The binder covers a target surface made of a helix, with both charged and hydrophobic side chains, and the exposed edge of a neighboring strand. The target is an XRE family transcriptional regulator from Pseudomonadota, possibly just one domain of it, and the binder is a nanobody. All structures and binding effects here are model predictions, and experiments could show something different.

Target sequence: MRMRSELMMSLDDLIKKKAWTQAEAARHLGITQPRVSELVNGKIQLFSLDQLMTLLARAGYRVEMKVKKIRAQKRAA

Starting nanobody: QVQLQESGGGSVQAGGSLRLSCVASGSILSFSSMDWYRQAPGKQRELVAGIISDGLRIYGDFVKGRFTISRDNAKNTVYLQMDSLKPEDTAVYYCAARDGGFGAKAREYWGHGTQVTVSS

Predicted starting complex, target first:
Amino acid sequence: MRMRSELMMSLDDLIKKKAWTQAEAARHLGITQPRVSELVNGKIQLFSLDQLMTLLARAGYRVEMKVKKIRAQKRAA
Amino acid sequence: QVQLQESGGGSVQAGGSLRLSCVASGSILSFSSMDWYRQAPGKQRELVAGIISDGLRIYGDFVKGRFTISRDNAKNTVYLQMDSLKPEDTAVYYCAARDGGFGAKAREYWGHGTQVTVSS
């Protein structure tokens, strides 16, 4: 939840700082315009973490997570 | 009045390193993100690296592991460690910040920029 909202804000910020229209963002992110609208309106529950990382990757950006003093309990690794 | 002030730019030979700093000052400072952008002559500005939380960072693919973004929250300072510099990294580097919510409620802040020049 928190990480998803942070990535969504990052994508919204990218769209804003690149001055993309929603149509342009849709092309660069590989999604529909209505989907871009959901993203910029902060509808966090409609996006998974994996989907958000994929959108950033399509825009040419790599997400790096810093694992701090919390010993992450990973099942899928 | 929020102000972002960059420092640490300069000239360096290819393969060298530079460390950029950006100090945020002004009113209460609770940015949702702080980032580095760059713009070379004749090109559009591009996001180099962003830090959106203590554990979440974003890098442009062109960085290829050569740059590291970090933040000192106590000093409201963000850093960009730039290693293995190439002539293609020559640009004006801007500190940028975001405050607020989504869409039209978000506010953008930009520094004045610091020149980085990498000679071959």

Numbering runs sequentially along each chain and follows no antibody scheme. Every edit is to the binder, and each variant is built on, and compared with, the best design so far.

What do R57L and E108S do together? In CDR2, R57 hydrogen-bonds backbone to backbone with target E64 and lies against target K66, a like charge; in CDR3, E108 rests on target K16. The pair is predicted to be advantageous, and both edits are carried forward. L57 keeps both contacts without the charge repulsion, while S108 only grazes target D13 and K17. Relieving that repulsion may help, though neither edit is tested alone.

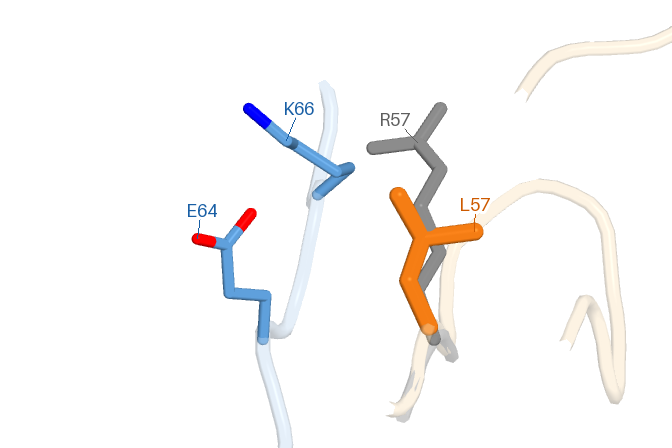
R57L beside target E64 and K66, with the old side chain gray, the new one orange and target residues blue. Each close-up shows one of several predicted models, with close polar atoms joined by dashes; the text follows the consensus of the predictions, so the two can differ.

How does Y59T fare? Y59 in CDR2 makes a backbone hydrogen bond with target R62 and leans on target E64. The edit is predicted to be neutral and is not kept. Threonine loses the E64 contact but retains the bond, suggesting that the backbone matters more than the ring.

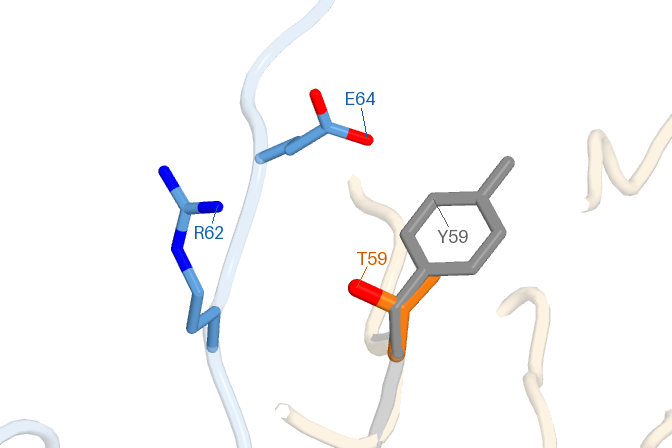
Y59T with target R62 and E64.

What about I58Y with A96Y? I58 in CDR2 sits against target L56 and Y61, and A96 in CDR3 against target K17. This variant scores far below the best design so far. Y58 contacts target V63 instead, and Y96 adds a hydrogen bond to target D13, but bonds to the target's K18, G60 and Y61 disappear. The added bulk of either ring, or both, may unseat the binder.

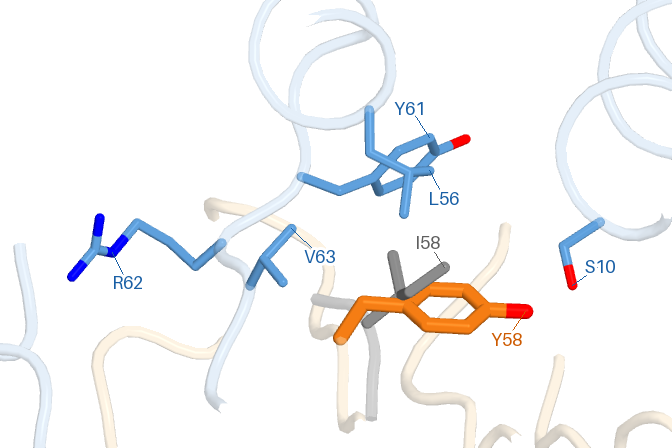
I58Y among target S10, L56, Y61, R62 and V63.

What follows from A97D? The backbone of A97 in CDR3 hydrogen-bonds to target K17. The edit is predicted to be tolerated, with no gain, so alanine stays. That bond survives, and new hydrogen bonds to target S10 and K16 may offset lost salt bridges to target D12 and R62.

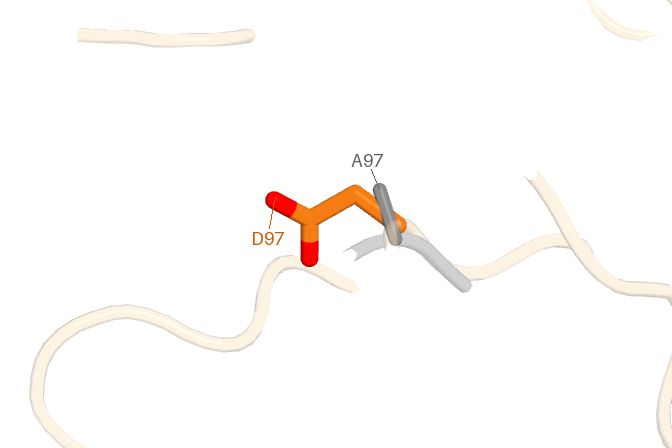
A97D, with no target residue close enough to draw.

How does L56F compare? The binder's L56, in CDR2, nestles against target E6, L7 and V63. Phenylalanine is expected to hurt. It reaches target M3 and M65, but binder I58 loses its contact with target L56, and bonds to target K18 and R62 go too. The ring may fit this hydrophobic patch only by shifting the binder.

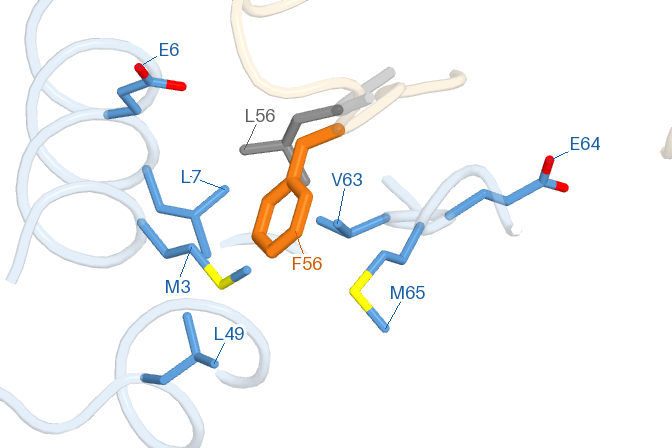
L56F near target M3, E6, L7, V63 and M65.

And L56Y, replacing the same leucine on target E6, L7 and V63? It is predicted to be severely damaging. No reliable binding arrangement emerges, so any explanation is tentative, but a bulky ring with a polar hydroxyl may suit this patch poorly.

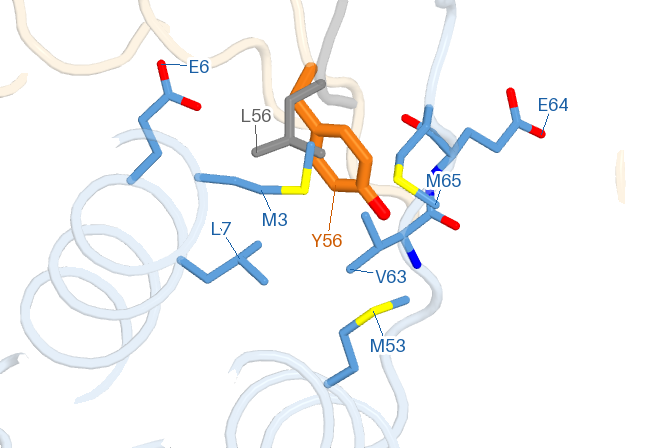
L56Y laid onto the earlier design's pose, near target M3, E6, L7, V63 and M65.

What does S108K do? S108 only brushes target D13 and K17. Lysine is computed to be unfavorable. It forms a salt bridge with D13, yet the binder loses contacts with target S10 and K18. An exposed charge pair may not repay those losses.

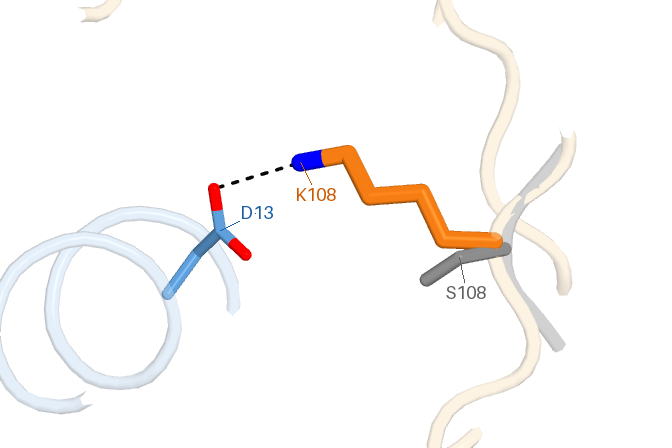
S108K beside target D13, with the old binder laid onto the new pose.

What happens with I52M and A104W? I52 in CDR2 lies on target E6 and S10, while A104 in CDR3 hardly reaches target K16. Together they are predicted to be deleterious. M52 keeps only E6, W104 gains no real contact, and the backbone bond to target K66 is lost. Weaker pairing with the strand may contribute, but the two edits cannot be separated.

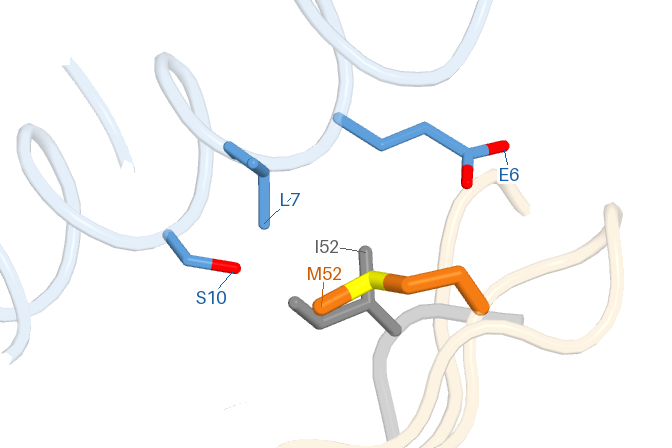
I52M with target E6, L7 and S10.

How about S108D, at the serine that skims target D13 and K17? It scores below the best design so far. Aspartate forms a salt bridge with K17 but sits near the negative D13. With opposite target charges side by side, a charge of either sign here probably meets some repulsion, which would favor neutral serine.

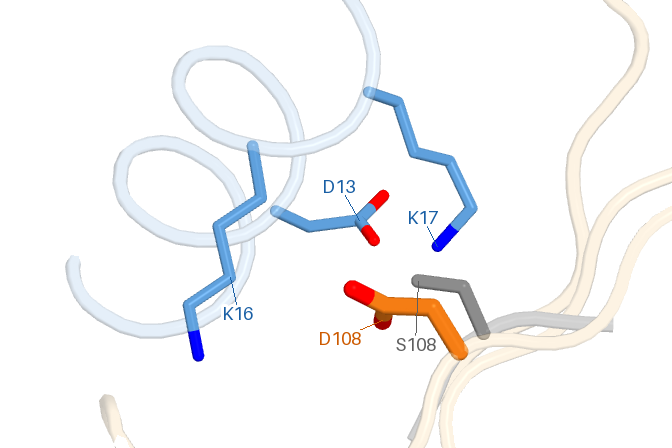
S108D near target D13, K16 and K17.

What comes of L56I with R98L? Binder L56 touches target E6, L7 and V63, and R98 in CDR3 forms salt bridges with target D12 and D13. The combination is expected to hurt. I56 touches only target M3, while L98 rests on target M9 and D13 with no charge to pair. Poorer packing, the missing salt bridges or both could be responsible.

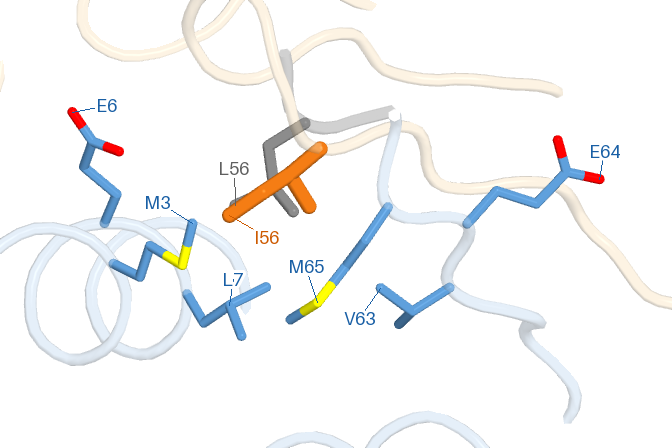
L56I among target M3, E6, L7, V63 and M65.

Where do I52R and F102L lead? I52 contacts target E6 and S10, and F102 in CDR3 covers target M8, M9, D12, V40 and G42. The pair is predicted to be neutral, and this variant is set aside. R52 hydrogen-bonds to S10, while L102 trades D12 and V40 for target S5 and I44. The tie could reflect two small effects or two that cancel.

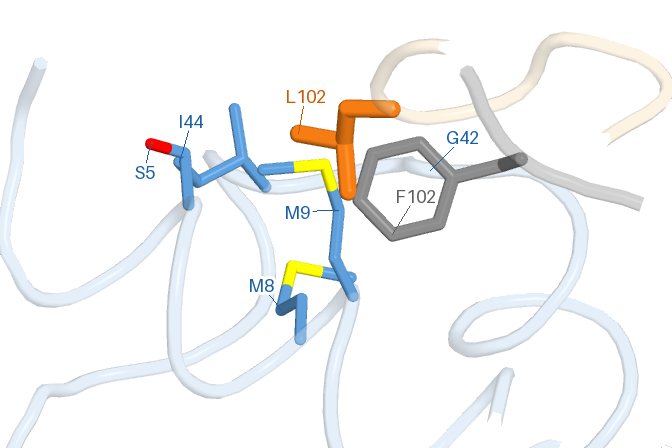
F102L near target S5, M8, M9, G42 and I44, with the old binder laid onto the new pose.

What is the effect of R98H, at the arginine that pairs with target D12 and D13? It is computed to be strongly unfavorable. The complex cannot be modelled with confidence. Histidine is shorter and mostly uncharged, so it probably cannot engage both aspartates.

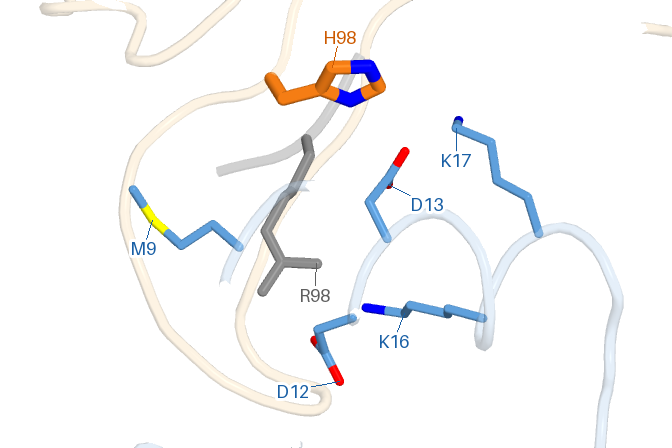
R98H near target M9, D12, D13, K16 and K17.

What does F102I change, where the ring covers target M8, M9, D12, V40 and G42? It is predicted to be tolerated, without benefit, and is not kept. Isoleucine touches the same residues, suggesting that this patch does not require an aromatic side chain.

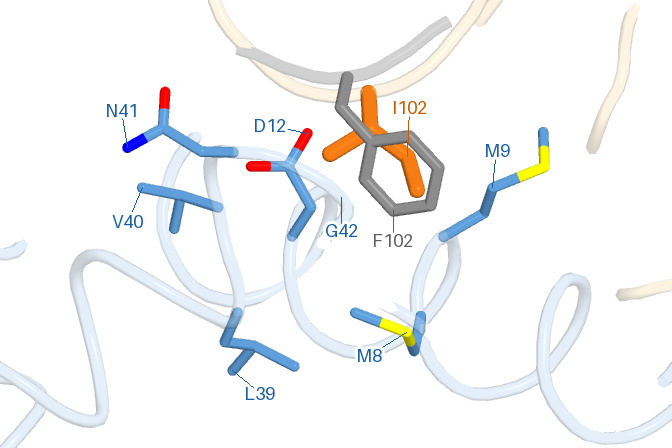
F102I with target M8, M9, D12, V40 and G42.

How does Y59L do, replacing the tyrosine that bonds to target R62 and leans on target E64? It scores level with the best design so far, so tyrosine stays. Leucine preserves both contacts. As with threonine, the backbone bond seems to be what counts.

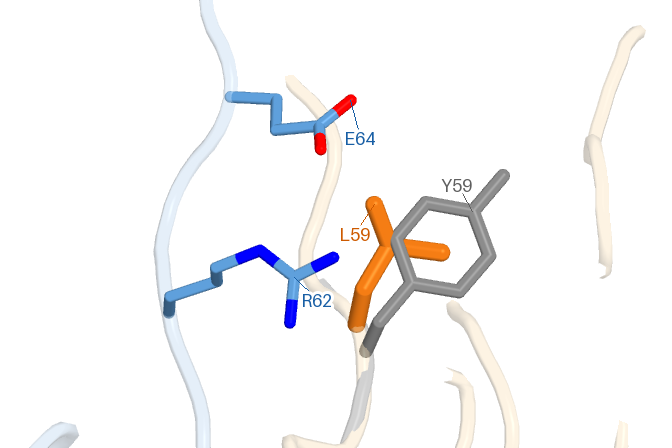
Y59L with target R62 and E64.

What about F102L alone, again replacing the ring on target M8, M9, D12, V40 and G42? It is predicted to be beneficial and is carried forward. Leucine keeps M8, M9 and G42 and reaches target S5 and I44, although binder G103 loses its bonds to target D12 and K16. Since isoleucine gives no gain, leucine's particular shape probably fits better. By inference, I52R cancels this benefit in the earlier pair.

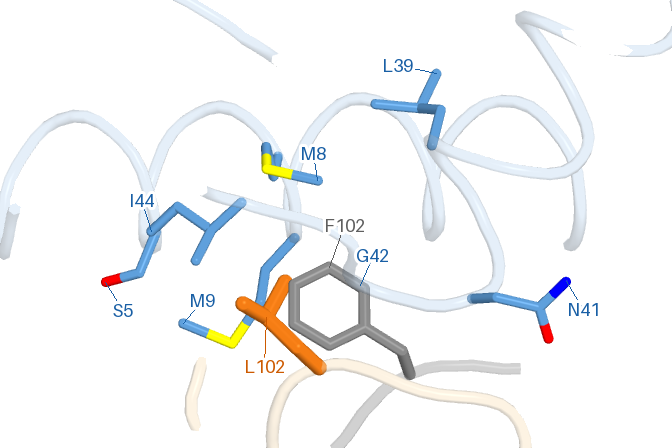
F102L among target S5, M8, M9, G42 and I44.

What does D54E do? In the best design so far, D54 in CDR2 has no consistent contact with the target. The edit is expected to help and is kept. Glutamate lies against target K68 and forms a salt bridge with it, probably because one extra methylene brings the charge within steadier reach.

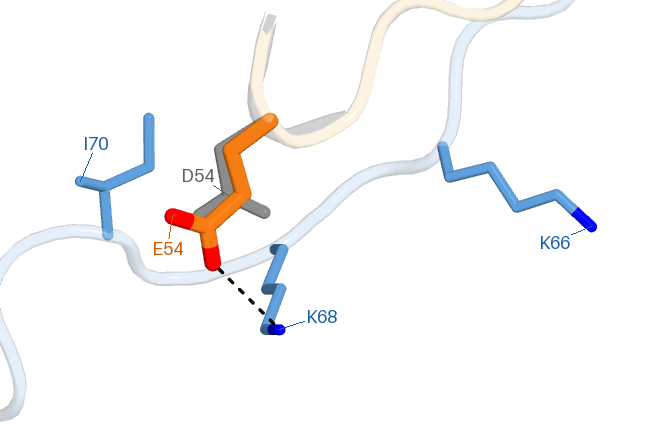
D54E near target K66, K68 and I70.

The best design overall carries D54E, R57L, F102L and E108S. It scores far above the start, and its interface is predicted with confidence.

Final nanobody: QVQLQESGGGSVQAGGSLRLSCVASGSILSFSSMDWYRQAPGKQRELVAGIISEGLLIYGDFVKGRFTISRDNAKNTVYLQMDSLKPEDTAVYYCAARDGGLGAKARSYWGHGTQVTVSS

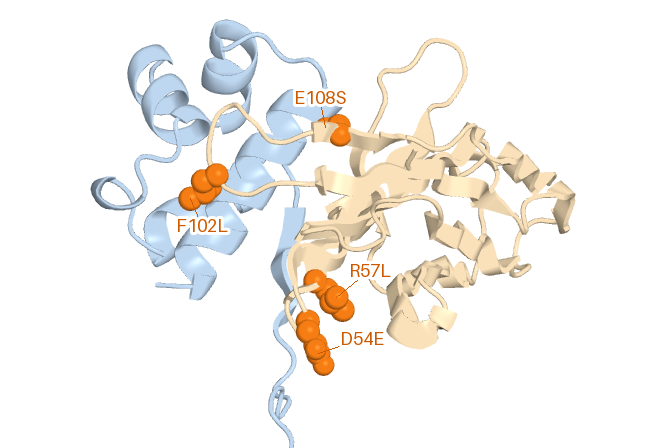
The final complex, with the target pale blue, the binder pale orange and the changed side chains as orange spheres.

Along the target's strand and its flanking loops, the predictions favor backbone pairing from binder positions 55, 57, 59 and 61. The side chain at 59 can vary, while glutamate at 54 suits target K68. Leucine at 57 avoids a like charge beside target K66, though its separate benefit is untested. The hydrophobic patches favor leucine at binder positions 56 and 102.

On the helix, the predictions favor arginine at binder position 98 for target D12 and D13, and a small neutral residue at 108, with binder Y37, A96 and W110 against target K17. They disfavor aromatic rings at 56, histidine at 98, lysine or aspartate at 108, and tyrosines at 58 and 96 together. A new salt bridge or a larger side chain is not enough by itself, and the favored designs keep the backbone pairing intact.